# Single-residue replacements in a minibinder against ribonuclease VapC22

Target, ribonuclease VapC22 from Pseudomonadota: MRPPFLLDTCAALWFMDATLRKATVDALTDACNQGTGTFISPITAFEVGQLARKRRFKSHLTPLQWFERLIGMPGMVLADLPPAVFIASSELPDCQAKDPSDRIIAATAREYGFTVVTRDRALLDYGKQGYLSVLEC

Starting minibinder, 66 residues: MKSPEEIKKEIAKATKKLVEAYKKMGLEADEKTVKEFVEKEYEESGGKLELKGNFYYLLLKLLQLQ

In silico complex, binder last:
């Protein structure tokens, strides 16, 4: 389990709420100190916006302010999400994940060689199949 | 087994890094207040908190106090 890391939306929310496991925060801090970066997907901005629309986003910040605060932290990097990665998300080999956001996270990590920080069963199971590097958070 | 001078330098480095992070994030940071926060966290840990290795922990905790 090695950097660079990619946070899924839940891990990003828990990171910002300071409720992520300390061992995971320590791994992200070490990556920051080594200059390898931790990546955040644009799909997380979409998901946070959807949570806010459904009144399930608990923050004093707007979704955009929240997202900009996250990617503005030292060591945080906005991941690229080109059309090729979007299309790759529909072509993942042997992937049982049906949620589009999960598939986009997996495709992003596979394209750029990221370790996905997640607690999502579908992503963890894809990692157990050998198709994805994962760190359970 | 860090000397008092080494500890003082480590606190100053952590303080500076937190203040710079705040500025990058568009937030105001009072250096004296941030230094006092770092000193408190170090003392509460019994001098065991490695400041560099806990940068995100410190940053996130500081953000919650605001």
């Amino acid at each position: 389990m090695r950097p660079p890391f990619l946070l899924d939306t839940c891990a990003a929310l828990w990171f910002m709420d300071a409720t992520l496991r300390k061992a995971t925060v320590d791994a992200l801090t070490d990556a920051c100190n080594q200059g390898t970066g931790t990546f955040i997907s644009p799909i997380t901005a979409f998901e946070v916006g959807q949570l806010a629309r459904k009144r399930r986003f608990k923050s004093h910040l707007t979704p955009l302010q929240w997202f900009e605060r996250l990617i503005g932290m030292p060591g945080m990097v906005l991941a690229d999400l080109p059309p090729a990665v979007f299309i790759a998300s529909s072509e993942l080999p042997d992937c049982q994940a049906k949620d589009p956001s999960d598939r986009i996270i997996a495709a992003t990590a596979r394209e750029y060689g990221f370790t996905v920080v997640t607690r999502d069963r579908a992503l963890l199971d894809y990692g157990k199949q050998g198709y994805l590097s994962v760190l359970e958070c | 087994m860090k000397s008092p001078e080494e500890i003082k330098k480590e606190i100053a480095k952590a303080t500076k890094k937190l203040v710079e992070a705040y500025k990058k994030m568009g937030l105001e940071a009072d250096e004296k207040t941030v230094k006092e926060f770092v000193e408190k966290e170090y003392e509460e840990s019994g001098g065991k908190l490695e400041l560099k290795g806990n940068f995100y922990y410190l940053l996130l905790k500081l953000l919650q106090l605001q």

The target site combined nonpolar residues, including F15, L28, C32, M73, P74 and M76, with polar D17, K22, T29, N33 and R69. The binder faced it mainly through helix 3, with further contacts from helix 1 and a loop. All structures and changes in binding described here were computed, and none was checked by experiment. Each variant carried one replacement and was compared with the current lead, initially the starting design.

## L59V

With L59V, the binder was predicted to grip the target far worse. In helix 3, L59 had packed against target M73, whereas the valine variant could not be placed reliably on the target. Valine is shorter and less favorable in helices, so lost reach or a less stable helix may have been responsible.

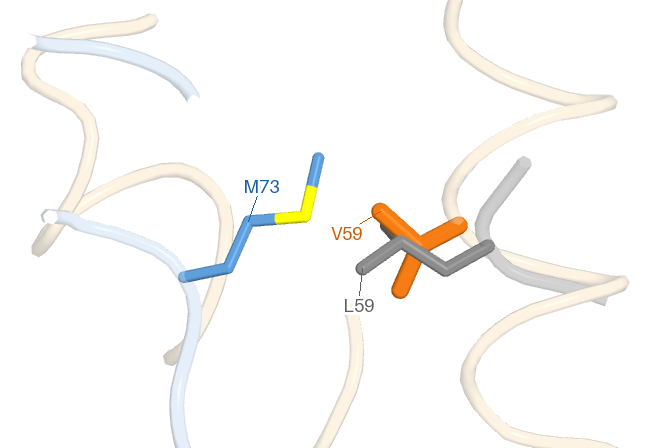
Binder L59V beside target M73, with the old side chain in gray, the new one in orange and the target residue in blue. Here and below, any dashes link polar atoms that lie close in one sampled model; some don't hold up in repeat predictions, and the text doesn't count them.

## Y56Q

Y56Q was likely a major setback. From helix 3, Y56 had nestled against target F15, L28, T29, C32 and M76. It had also hydrogen-bonded to the backbone of target P74 and, through its own backbone, to T29. Glutamine gave no dependable binding mode, probably because an amide cannot supply the broad nonpolar surface of a ring.

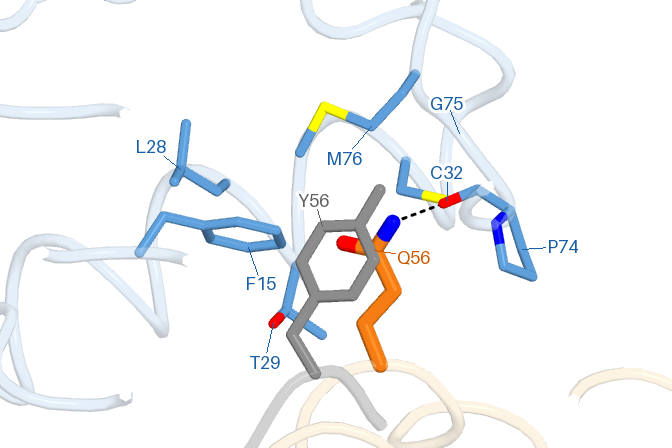
Binder Y56Q among target F15, L28, T29, C32, P74 and M76.

## L27Q

The L27Q form was predicted to perform worse than the current lead. This loop leucine had rested against target R69, which glutamine only grazed. Leucine may have better suited the hydrocarbon stretch of the arginine side chain.

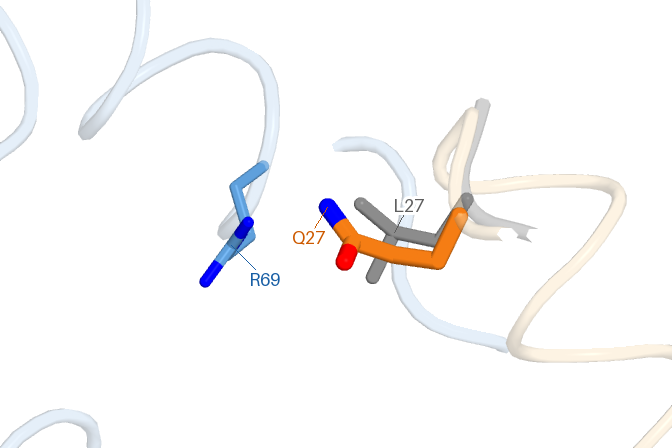
Binder L27Q beside target R69.

## Y56R

With Y56R, the modelled grip on the target was much poorer. The tyrosine's extensive packing gave way to an uncertain arrangement of the two chains. Arginine is large, but its charge was presumably costly to bury near target F15, L28 and M76.

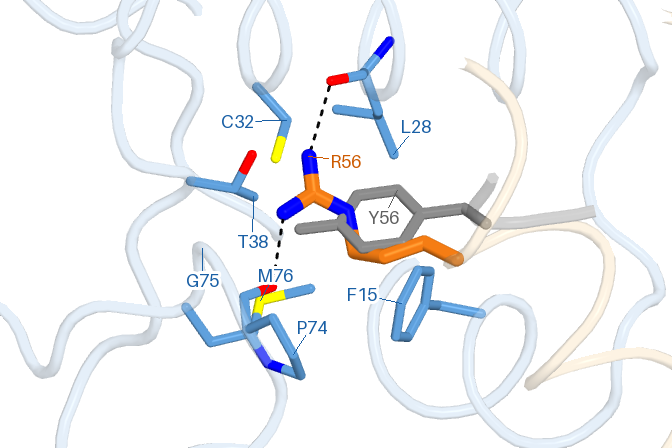
Binder Y56R with target F15, L28, C32, T38, P74 and M76.

## K24R

K24R was likely a wash, and it was not kept. In helix 1, K24 had only skimmed target G72, M73 and P74. Arginine packed against P74, but binder M25 lost its packing with target R69, so the two changes may have offset each other.

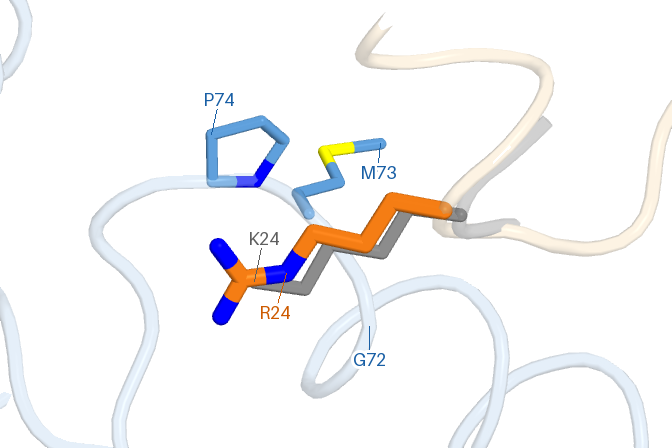
Binder K24R near target G72, M73 and P74.

## F55M

The F55M form fell below the current lead in predicted binding. The ring of F55, in helix 3, had lain against target C32 and P74, while methionine merely brushed T29. Binder L59 and L60 gained packing with target P74 and M73, respectively, but hydrogen bonds from binder K17 to target N33 and from the Y56 backbone to target T29 disappeared. A flexible chain apparently substituted poorly for the ring.

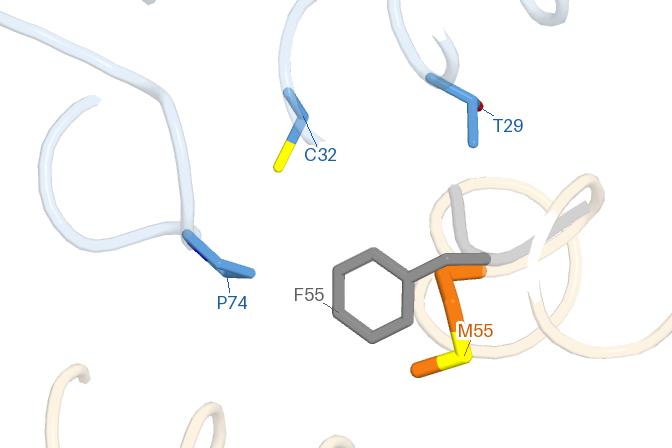
Binder F55M with target T29, C32 and P74.

## K24E

With K24E, the binder was predicted to grip the target better, and this variant became the current lead. Like lysine, glutamate made only glancing contact with target G72 and P74, and it no longer reached M73. These contacts did not explain the gain. Reversing the charge may have eased repulsion within the lysine-rich helix 1 or with target R69, which would fit the neutral result for arginine.

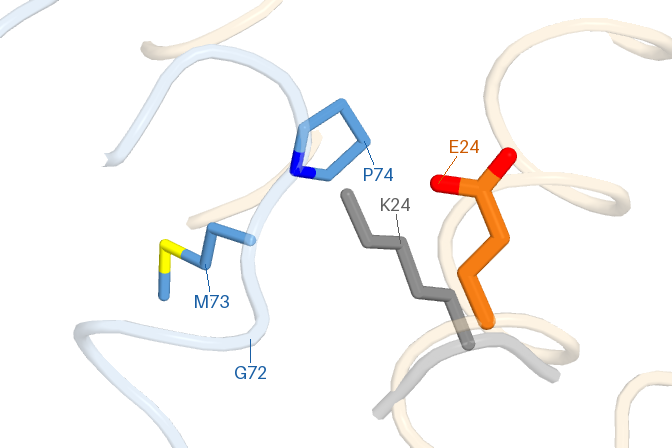
Binder K24E near target G72, M73 and P74.

## Y56E

Y56E was likely a severe setback. Whereas tyrosine had packed across the target's nonpolar patch, glutamate yielded no trustworthy model of the complex. It removed the ring and introduced a carboxylate, which probably could not shed its water cheaply beside target F15 and L28.

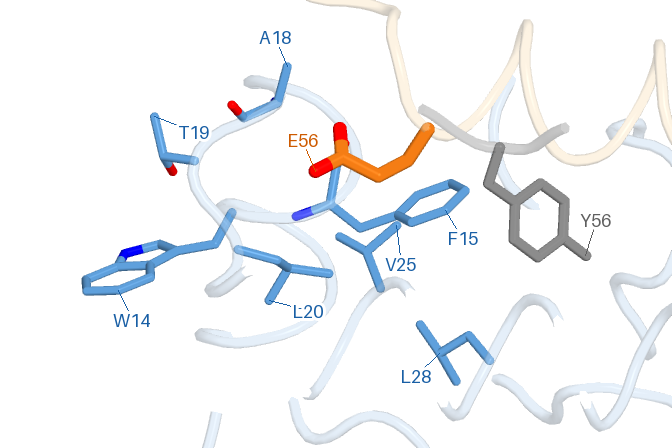
Binder Y56E with target W14, F15, A18, L20, V25 and L28.

## F55K

In the predictions, the F55K form performed far worse than the current lead. Phenylalanine had covered target C32 and P74, but with lysine the binder's position was unresolved. A flexible, charged side chain seemed a poor match for these nonpolar partners.

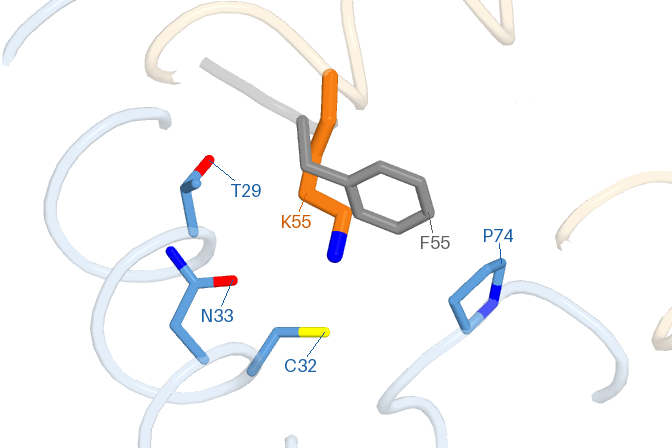
Binder F55K with target T29, C32, N33 and P74.

## M25F

With M25F, computed binding was far weaker. In helix 1, M25 had packed against target R69 and M73. Phenylalanine kept both partners and added G72, but binder F55 lost its packing with target C32. The rigid ring may have shifted the binder, gaining a local contact at the expense of a more valuable one.

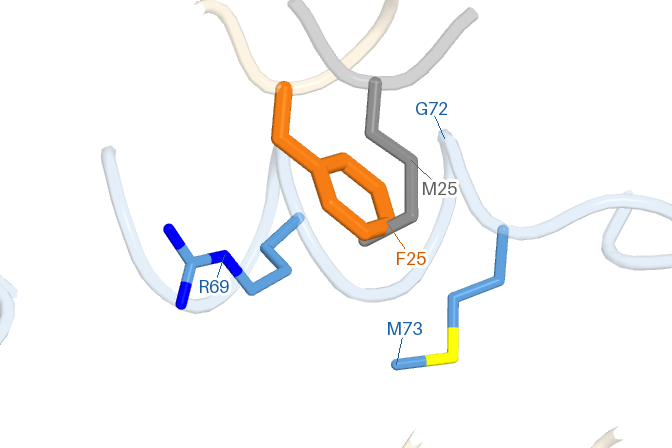
Binder M25F beside target R69, G72 and M73.

## Y57F

Y57F likely made little difference, and the current lead stood. This helix 3 tyrosine had lightly touched target V25, and phenylalanine made similarly faint contact with V25 and T29. The hydroxyl therefore appeared to contribute little at the edge of the site.

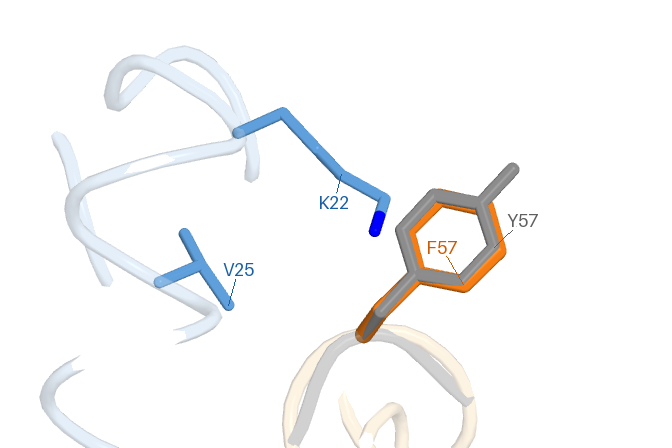
Binder Y57F near target K22 and V25.

## G53P

The G53P form was predicted to perform on a par with the current lead and was not adopted. Both residues, early in helix 3, only skirted target D26, T29 and N33. Binder M25, L27 and Y56 gained packing with target P74, R69 and M73, respectively, while binder K17 and N54 lost their hydrogen bonds to target N33 and K22. These changes may have balanced, and proline is often tolerated near the start of a helix.

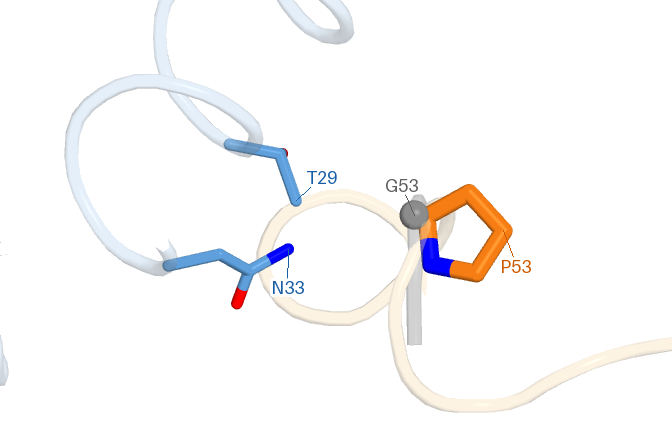
Binder G53P near target T29 and N33.

## Y56H

With Y56H, the binder was expected to hold the target far less well. No reliable complex emerged to replace the tyrosine's packing and hydrogen bonds. Histidine is aromatic but smaller and more polar, suggesting that a ring alone was insufficient to span the patch and reach the backbone of target P74.

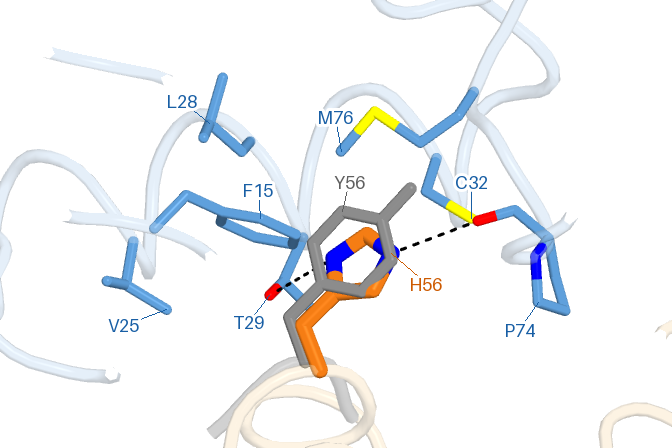
Binder Y56H among target F15, V25, L28, T29, C32, P74 and M76.

## Y56R on the K24E background

Y56R, now combined with E24, was again likely a large setback. As before, exchanging the closely packed tyrosine for arginine left the binding mode undefined. The charge reversal in helix 1 evidently did not compensate for losing the ring.

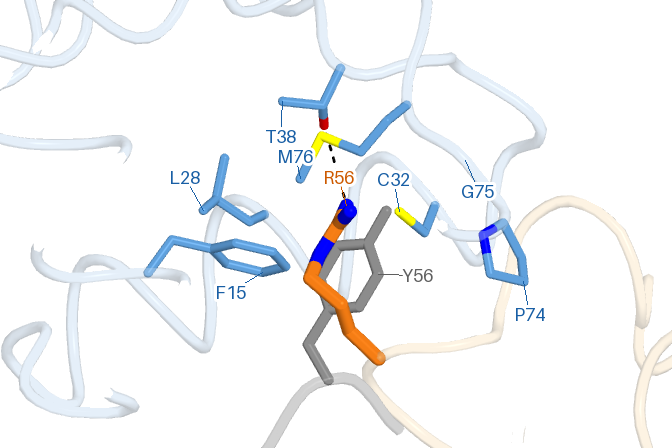
Binder Y56R beside target F15, L28, C32, T38, P74 and M76.

## F55V

The F55V form was computed to perform far worse than the current lead. Valine gave up the packing with target C32 and P74 and scarcely reached T29. Binder L59 gained packing with target P74, and binder L60 with target M16 and A18, but binder K17, N54 and Q64 lost their hydrogen bonds to the target. The short, branched side chain may have let helix 3 settle in a less favorable position.

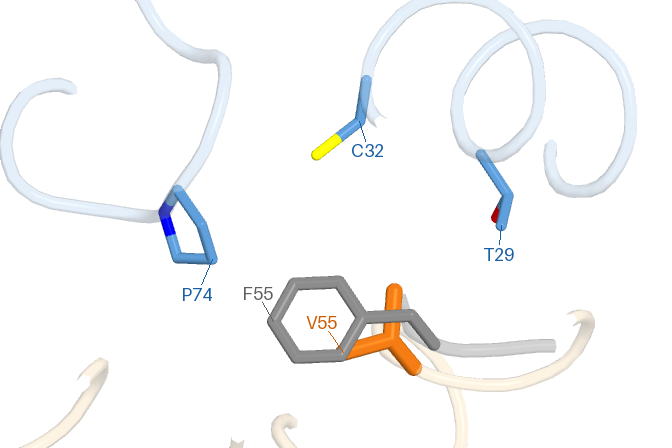
Binder F55V with target T29, C32 and P74.

## N54Q

With N54Q, the predicted grip was far worse. Both amides hydrogen-bonded from helix 3 to target K22. Binder K52 lost its packing with target N33, while binder M25 gained packing with target P74. The extra methylene may have displaced the helix, although the contacts did not account for so large a decline.

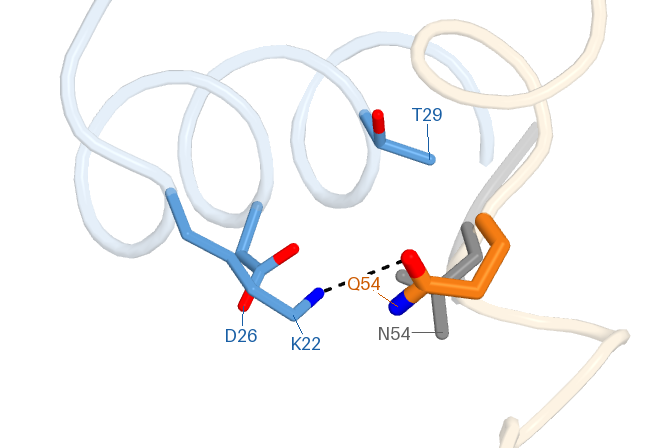
Binder N54Q near target K22, D26 and T29.

## K17R

K17R was likely an improvement, and it was carried forward alongside K24E. Lysine and arginine each hydrogen-bonded from helix 1 to target N33, so no new contact explained the gain. Arginine's longer reach and additional donor groups may have allowed better bond geometry.

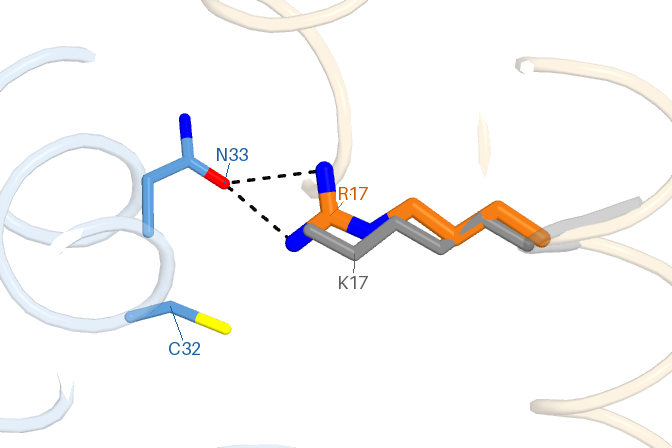
Binder K17R beside target C32 and N33.

## The K17R/K24E design

The best design combined K17R and K24E. It was predicted to bind far better than the starting design, and its interface was modelled with confidence.

Final sequence: MKSPEEIKKEIAKATKRLVEAYKEMGLEADEKTVKEFVEKEYEESGGKLELKGNFYYLLLKLLQLQ

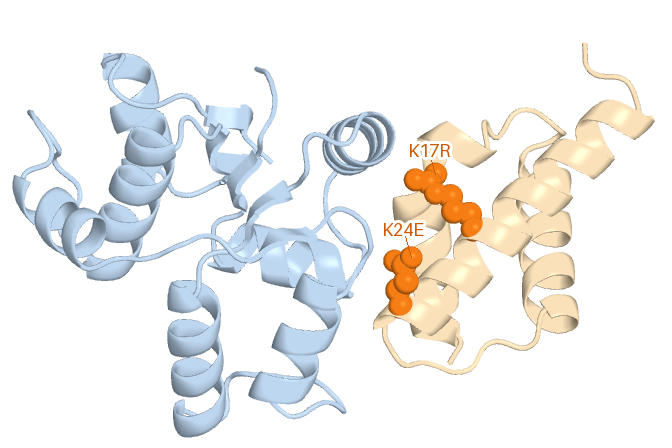
The final complex, with the target in pale blue, the binder in pale orange and the K17R and K24E side chains as orange spheres.

## What the predictions favored

The predictions favored a nonpolar core on binder helix 3: tyrosine at 56 against target F15, L28, T29, C32 and M76, phenylalanine at 55 against C32 and P74, and leucine at 59 against M73. Around this core, they preferred binder N54 facing target K22, R17 facing target N33, M25 against target R69 and M73, and glutamate at peripheral position 24. Leucine was preferred to glutamine at 27, although it was not a main contact in the final model. Binder K52, L60 and Q64 also contacted the target but were never varied.

Replacements to avoid were polar or charged residues at 56, the nonaromatic residues tried at 55, valine at 59, and added bulk at 25 or 54. G53P and Y57F were tolerated without benefit. Extra contacts did not by themselves improve predicted binding, and both gains came from changing charged residues on helix 1 while leaving the aromatic core intact.